Designing a nanobody against a CID domain-containing protein

The target is a CID domain-containing protein from Gnathostomata, possibly one domain of it: MSTFSSASLEKRFRGLTNTMDSIQGLSAWCIDNKKYHSLIVRQWIKCLKKSNPSHRLNLLYLANDVIQNCKRKNAVNYRTAFAEVLPDAFQLSFFISETNTKA

The starting nanobody, numbered sequentially rather than by an antibody scheme: QVQLVESGGGLVQAGASLRLSCAASGSISNGLLIVMGWYRQAPGKQRELVAAINIAYGPTNYADSVKGRFTISRDRAKNMVYLQMNSLKPEDTAVYYCNFRRYGYGGSYDSWGQGTQVTVSS

Structure prediction before any mutation:
């Protein structure tokens, strides 16, 4: 099965937690599916806009991990795709309180 | 580790301008989740955010009390952040602190400067 749906992507993003295993696992999945980078990033920003501040931070950790690993994994289209949406994402997430950033 | 050095504070009359500078050094440029900004603390009050900027992409955020008067900017090559403060008012009087925050899994890292005094006389 080489196709996937908005619902499937949404479920993956909504299930993300702030653990290393969760973030790195979904990041690896995104990189393995780099052919669909546009759709993945579009669903990512859609989910971020609907999320509470804590979950927005989880999604930002995901984007950062994908961007940091995409050059090594020959998935550099993610850098361009995220650059289109990250300014908006950071604007929405800018005032994360210090208490919400502690592990 | 990140060290921050502020400069540019001083005593000015209401209506004047000042420009604050913050030089960052150490282990700075890692990832996309680095925010630098300015906080201020007036006597008897709690420290409050004044302005912040995402270093990599440039989005900014301002306290309502300074919108339209203050501008934050960055020079990524020099690891500098600036706060241009125009139309200063006596209520802007405070110690201004530079902040570096790196968001990461398991918690954020924060570094603070020692502060620079801004005093605005009537």
């Amino acid at each position: 099965m080489s196709t996937f749906s908005s619902a499937s992507l949404e479920k993956r993003f909504r299930g993300l937690t702030n653990t290393m295993d969760s973030i790195q696992g979904l990041s690896a999945w995104c990189i393995d599916n780099k052919k669909y980078h546009s759709l993945i990033v579009r669903q990512w920003i859609k989910c971020l806009k609907k999320s509470n501040p804590s979950h927005r931070l989880n999604l930002l950790y995901l984007a950062n991990d994908v961007i940091q690993n995409c050059k090594r994994k020959n998935a550099v289209n993610y850098r361009t795709a995220f650059a289109e949406v990250l300014p908006d994402a950071f604007q929405l997430s800018f005032f994360i309180s210090e208490t919400n950033t502690k592990a | 580790q990140v060290q921050l050095v502020e400069s540019g504070g001083g005593l000015v009359q209401a209506g004047a301008s000042l420009r604050l500078s913050c030089a960052a050094s150490g282990s700075i440029s890692n990832g996309l989740l680095i925010v630098m900004g300015w906080y201020r603390q007036a006597p008897g009050k709690q420290r409050e955010l004044v302005a912040a900027i995402n270093i990599a992409y440039g989005p900014t955020n301002y306290a309502d009390s300074v919108k339209g008067r203050f501008t934050i900017s960055r020079d990524r090559a020099k690891n500098m952040v600036y706060l241009q403060m125009n139309s200063l008012k006596p209520e802007d009087t405070a110690v201004y602190y530079c902040n570096f925050r790196r968001y990461g899994y398991g918690g954020s890292y924060d570094s603070w400067g020692q502060g620079t005094q801004v005093t605005v006389s009537s």

Every structure and binding outcome described here is a computational prediction, not a measurement.

Step 1 makes four changes to the starting binder: Val35Ile in CDR1, Asn54Leu and Gly58Ser in CDR2, and Gly107Ser in CDR3. Predicted binding is essentially unchanged. Ile35 adds the target's Leu60, Leu54 adds its Asn64 and Leu86, and Ser107 forms a backbone hydrogen bond to its Asn18. However, the binder repositions and its Leu32 and Leu33 lose hydrophobic contacts, which may cancel the gains. The starting design remains the incumbent.

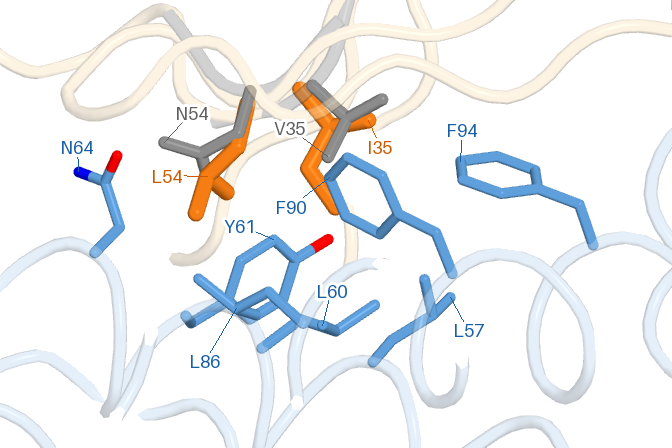
Val35Ile and Asn54Leu near target Leu60, Asn64, Leu86, Phe90 and Phe94, with the old binder overlaid on the new pose, old side chains gray, new ones orange and target residues blue. Only one of the repeated predictions is pictured each time, with dashes for its possible hydrogen bonds; the text follows the consensus of the predictions, so the two can differ.

Step 2 tries Asn61Arg in CDR2, and the calculation is indifferent. Asparagine lies against the target's Phe94 and Phe95, whereas arginine keeps only Phe94. Elsewhere, binder Tyr103 gains a hydrogen bond to the backbone of target Ile96. The exchange appears even, and the change is not kept.

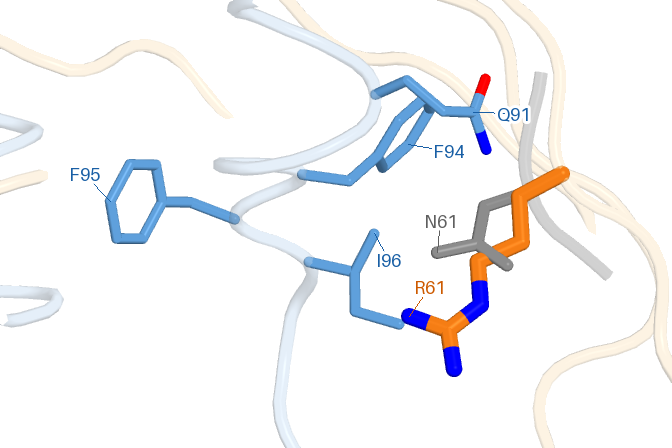
Asn61Arg beside target Phe94, Phe95 and Ile96.

Step 3 introduces Asn54Gln in CDR2. Predicted binding is much stronger. Asparagine reaches only the target's Phe90, while glutamine, one methylene longer, also reaches Phe94 on the next helical turn. The binder settles differently and its Pro59 leaves Phe90. Spanning both aromatic rings plausibly accounts for the gain, and this design becomes the incumbent.

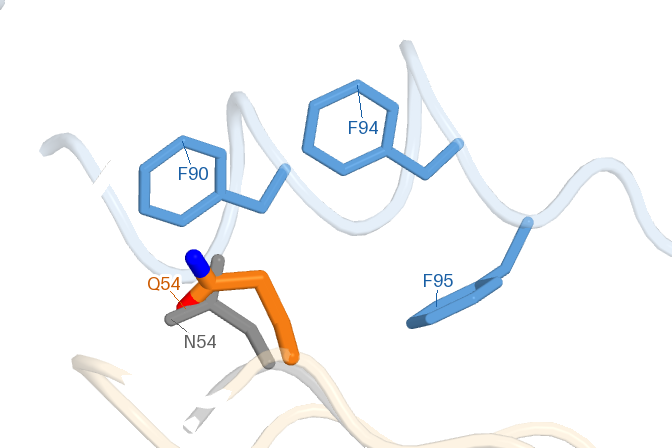
Asn54Gln with target Phe90, Phe94 and Phe95.

Step 4 combines Ser29Phe in CDR1 with Ile53Thr, Ile55Val and Pro59Val in CDR2. The set is favored by the calculation. Where proline meets only the target's Pro87, Val59 also covers Gln91 and Phe95. Binder positions 29 and 55 make no consistent contact before or after, and 53 still just grazes Phe95. The broader reach of Val59 is the most visible explanation, though it is not tested alone. All four changes carry forward.

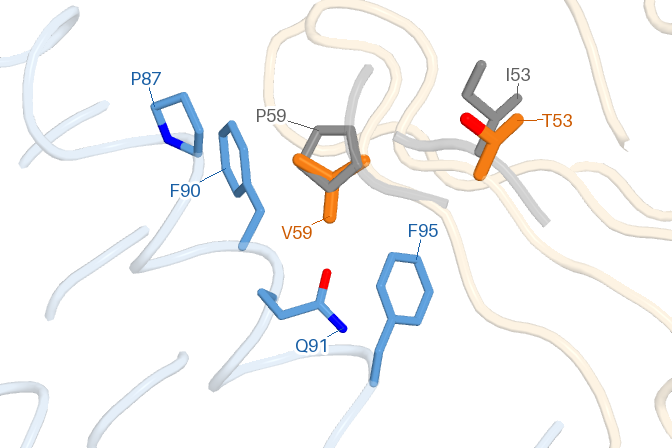
Pro59Val and Ile53Thr near target Pro87, Phe90, Gln91 and Phe95.

With Leu33Val in CDR1, step 5 gives much weaker predicted binding. Leucine rests against the target's Leu60, Tyr61 and Asn64, but valine only brushes Leu60 and Phe90. The binder moves, and its Val59 loses target Phe95. The shorter side chain probably cannot reach the helix surface that leucine covers, so Leu33 stays.

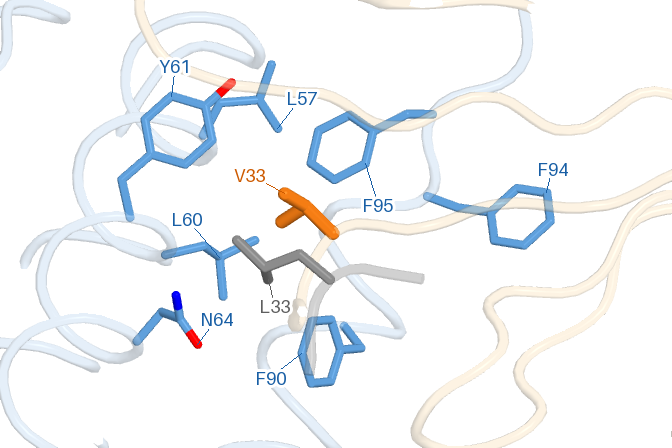
Leu33Val facing target Leu60, Tyr61, Asn64 and Phe90.

Step 6 pairs Ala52Asp in CDR2 with Asp110Thr in CDR3, and is strongly disfavored by the calculation. Binder position 52 touches the target's Phe95 in both designs, while 110 stays out of the interface. Binder Val35 loses Phe95, though other contacts appear. Burying a carboxylate against a phenyl ring is a likely cost, but an indirect effect of Thr110 cannot be excluded. The incumbent stands.

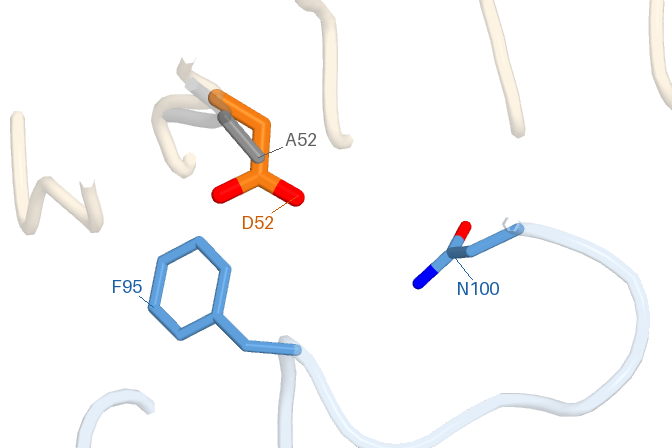
Ala52Asp beside target Phe95 and Asn100.

Step 7 brings Leu32Val in CDR1, Ala52Val in CDR2, and Tyr103Asp and Tyr105Phe in CDR3. Binding is predicted to be far weaker. Tyr103 lies against the target's Leu57 and Phe94, whereas aspartate leaves both and only skims Tyr61. In the altered pose, Val32 trades target Ile67 for Asn64 and Phe90, Val52 trades Phe95 for Phe94, and Phe105 trades Asn18 for Thr19. Losing the ring at 103 is a reasonable suspect among the four, and none is kept.

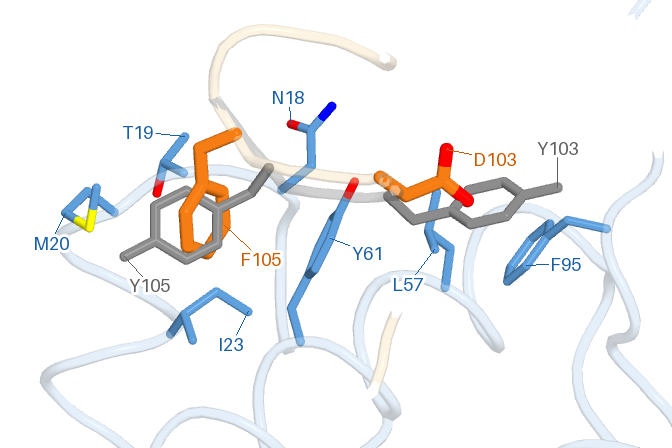
Tyr105Phe and Tyr103Asp near target Thr19, Met20, Ile23, Leu57 and Tyr61.

Step 8 tests Asn61Pro in CDR2, which the calculation strongly disfavors. Proline still touches the target's Phe95, so the local contact does not explain the result. Further away, binder Gln54 loses target Phe94 and binder Leu32 loses target Ile67. Since arginine is tolerated here, the difficulty may be proline's constrained backbone and missing amide hydrogen. Asn61 is retained.

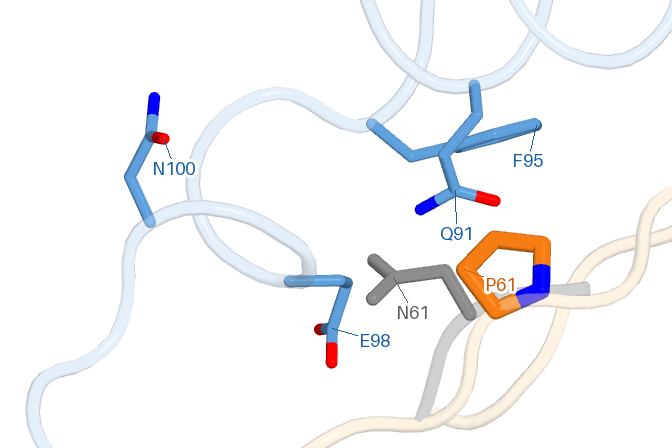
Asn61Pro near target Gln91, Phe95 and Glu98.

In step 9, Thr53Ile, Gln54Asn and Val59Ile in CDR2 accompany Arg101Asp in CDR3. Predicted binding is much weaker. Asp101 forms a salt bridge with the target's Lys102, but CDR2 retreats: Asn54 keeps only Phe90, Ile59 keeps only Pro87, and Ile53 no longer brushes Phe95. The new charge pair apparently cannot make up for the lost coverage of target Phe94 and Phe95. The set is discarded.

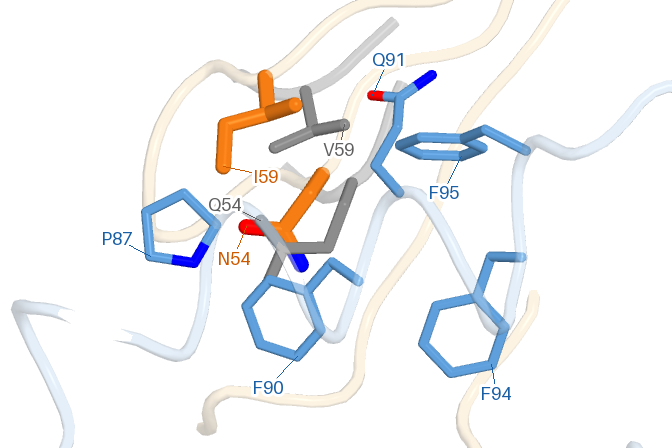
Val59Ile and Gln54Asn with target Pro87, Phe90, Phe94 and Phe95.

Step 10, Gly104Phe in CDR3, is heavily disfavored by the calculation. Glycine makes only light contact with the target's Tyr61 in the incumbent. Phe104 hydrogen-bonds to it through the backbone, but its ring finds no partner. The binder shifts, and its Ala52, Val59 and Asn61 all lose target Phe95. The loop may need glycine's small size or flexibility, and Gly104 stays.

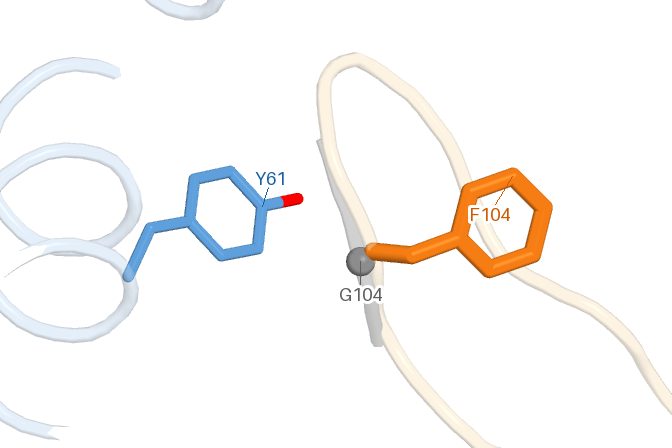
Gly104Phe next to target Tyr61.

Step 11 joins Val35Ala in CDR1 to Tyr105Phe in CDR3, and predicted binding becomes much weaker. Valine contacts the target's Phe94 and Phe95, while alanine meets only Ile96 as the binder reorients. Phe105 keeps target Met20, Ile23 and Tyr61 but lets go of Asn18. The smaller side chain at 35 probably leaves the aromatic patch poorly filled, although the two effects are not separated. The incumbent holds.

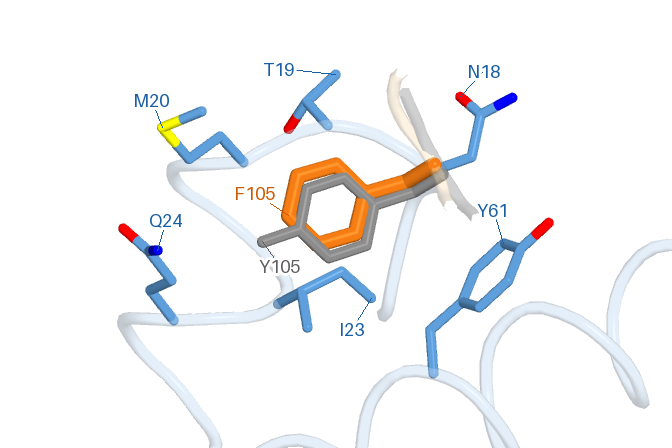
Tyr105Phe among target Asn18, Met20, Ile23 and Tyr61.

Step 12 makes Leu32Asn in CDR1 and Val59Thr in CDR2. The calculation strongly disfavors the pair. Asn32 leaves the target's Ile67 for polar Gln68, and Thr59 keeps Pro87 but loses Gln91 and Phe95. The binder also moves, taking its Gln54 off target Phe94. Both changes put polar groups where aliphatic ones meet largely nonpolar surface, which likely suits it poorly. Neither is adopted.

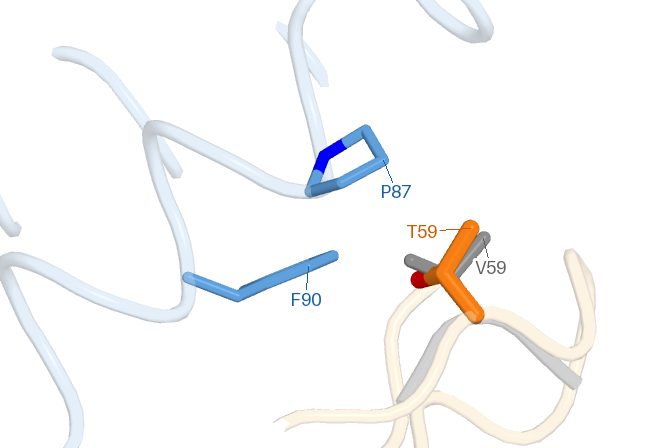
Val59Thr near target Pro87 and Phe90, with the old binder overlaid on the new pose.

Step 13 applies Thr53Tyr and Tyr57Val in CDR2 with Tyr103Met and Tyr105Ser in CDR3. Predicted binding is far weaker, and the variant cannot be placed reliably on the target. The incumbent's Tyr57 covers target Leu86, Pro87 and Phe90, its Tyr103 covers Leu57 and Phe94, and its Tyr105 covers the Met20 region. Removing these rings together may cost too much surface, but without a dependable structure no single change can be blamed. All are dropped.

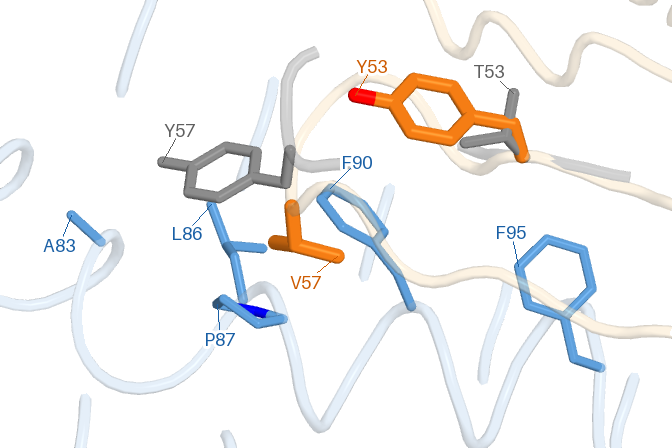
Tyr57Val and Thr53Tyr near target Leu86, Pro87, Phe90 and Phe95, with the variant overlaid on the earlier design's pose.

Step 14 makes Tyr57Arg in CDR2 on its own. Predicted binding is weaker. Arginine holds on to the target's Phe90 but gives up Leu86 and Pro87, while binder Leu32 and Val59 pick up Phe90. A flat aromatic ring seems a better cover for this nonpolar patch than a flexible, charged chain, so Tyr57 remains.

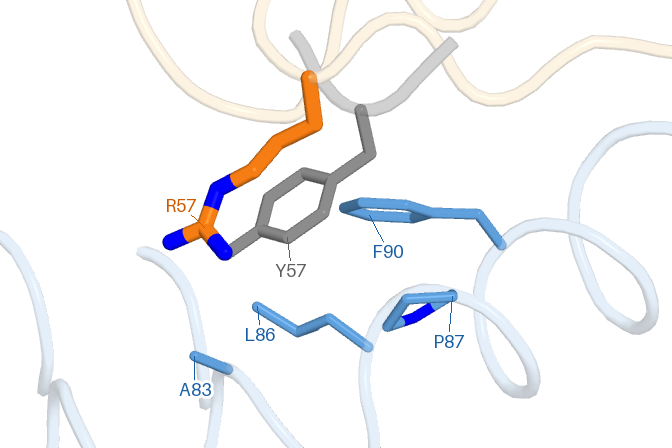
Tyr57Arg against target Leu86, Pro87 and Phe90.

Step 15 couples Leu32Ile in CDR1 with Tyr105Val in CDR3, and predicted binding is stronger. Leucine touches only the target's Ile67. Isoleucine also meets Ala63, Asn64, Leu86 and Phe90, and hydrogen-bonds to Asn64 through the backbone. Val105 exchanges target Ile23 for Thr19 while keeping Asn18, Met20 and Tyr61, and binder Thr60 gains a backbone hydrogen bond to target Gln91. The fit of Ile32 between two helices is the likelier source of the gain, though it is not isolated. Both changes enter the new incumbent.

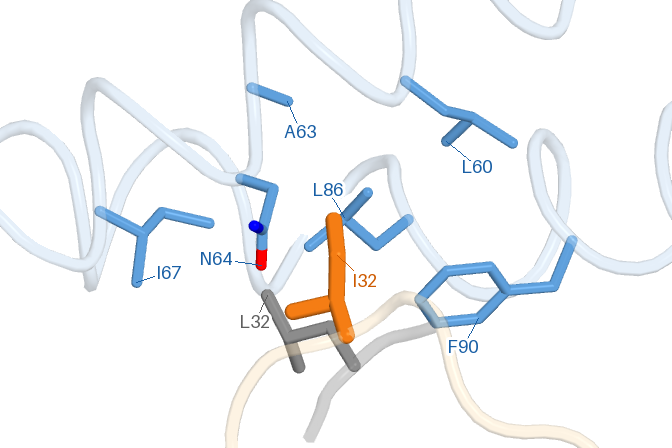
Leu32Ile among target Ala63, Asn64, Ile67, Leu86 and Phe90.

Step 16 tries Asn30Gln and Ile32Val, both in CDR1. They are strongly disfavored by the calculation. Val32 retains the target's Phe90 and the hydrogen bond to Asn64, but loses Ala63, Ile67 and Leu86. Gln30 gives up a faint contact with target Gln68, and the bond from binder Thr60 to target Gln91 disappears. This suggests that isoleucine's extra methyl group matters, although position 30 could contribute. The incumbent is kept.

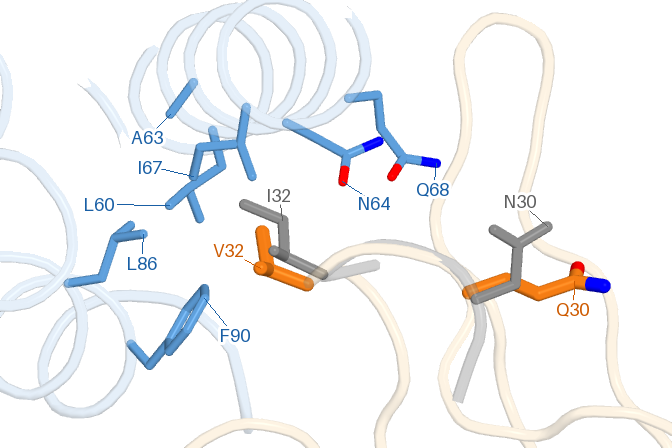
Ile32Val and Asn30Gln near target Ala63, Asn64, Ile67, Gln68 and Leu86.

Step 17 makes Gln54Leu in CDR2, giving much weaker predicted binding. Leucine touches the target's Phe90 but misses Phe94. As the binder shifts, its Ile32 loses target Ala63, Leu86 and the hydrogen bond to Asn64. Leu54 also misses Phe94 in step 1, where it accompanies other changes and the design only matches the Asn54 start. Reach therefore seems to matter more here than hydrophobicity, and Gln54 stays.

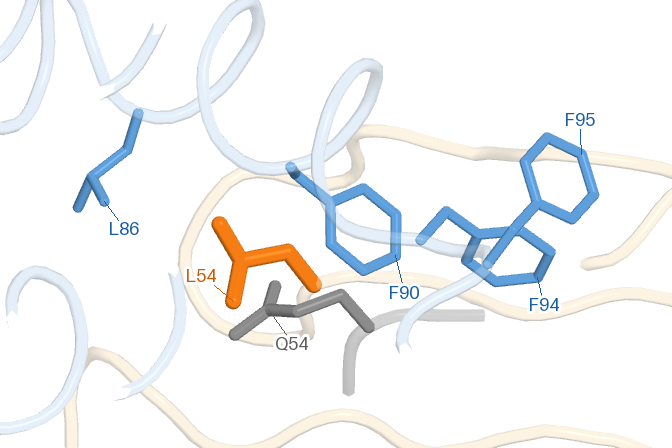
Gln54Leu with target Leu86, Phe90 and Phe94.

The best design overall comes from step 15 and carries Ser29Phe, Leu32Ile, Ile53Thr, Asn54Gln, Ile55Val, Pro59Val and Tyr105Val. Its interface is modelled with confidence, and its predicted binding is much stronger than that of the start.

Its sequence is: QVQLVESGGGLVQAGASLRLSCAASGSIFNGILIVMGWYRQAPGKQRELVAATQVAYGVTNYADSVKGRFTISRDRAKNMVYLQMNSLKPEDTAVYYCNFRRYGVGGSYDSWGQGTQVTVSS

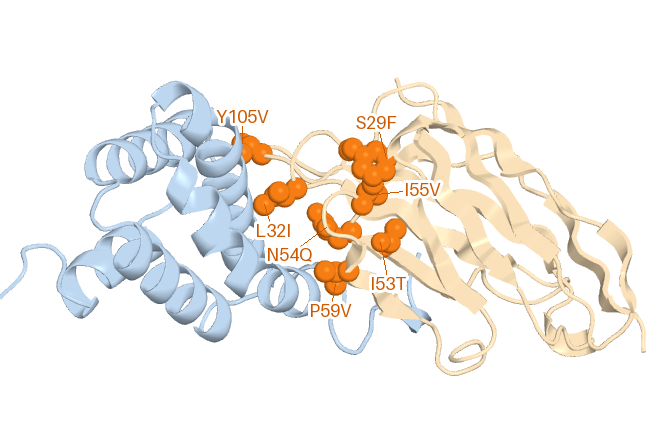
The whole final complex, with the target pale blue, the binder pale orange and side chains that differ from the start as orange spheres.

For this target, the predictions favor close, uncharged coverage of a largely hydrophobic helical surface. The target's Phe90, Phe94 and Phe95 are central. The preferred binder spans Phe90 and Phe94 with glutamine at 54, and meets Phe95 with valines at 35 and 59, alanine at 52 and asparagine at 61. In CDR1, isoleucine at 32 fills the space between target Ile67 and Leu86, and leucine at 33 reaches target Leu60, Tyr61 and Asn64. Binder tyrosines cover the flanks, with 57 on target Ala83 and Leu86, and 103 on target Leu57 and Phe94. Valine can serve at 105, beside target Met20. Backbone hydrogen bonds from binder positions 32, 60 and 104 to target Asn64, Gln91 and Tyr61 complete the interface.

Single changes argue against shortening binder Leu33, putting asparagine or leucine at 54, and placing arginine at 57, proline at 61 or phenylalanine at 104. Combined changes suggest, less firmly, avoiding smaller side chains at 32 and 35, polar ones at 32 and 59, and aspartate at 52 or 103. The calculation does not reward a new hydrogen bond or salt bridge in designs that also give up contact with the target's aromatic patch.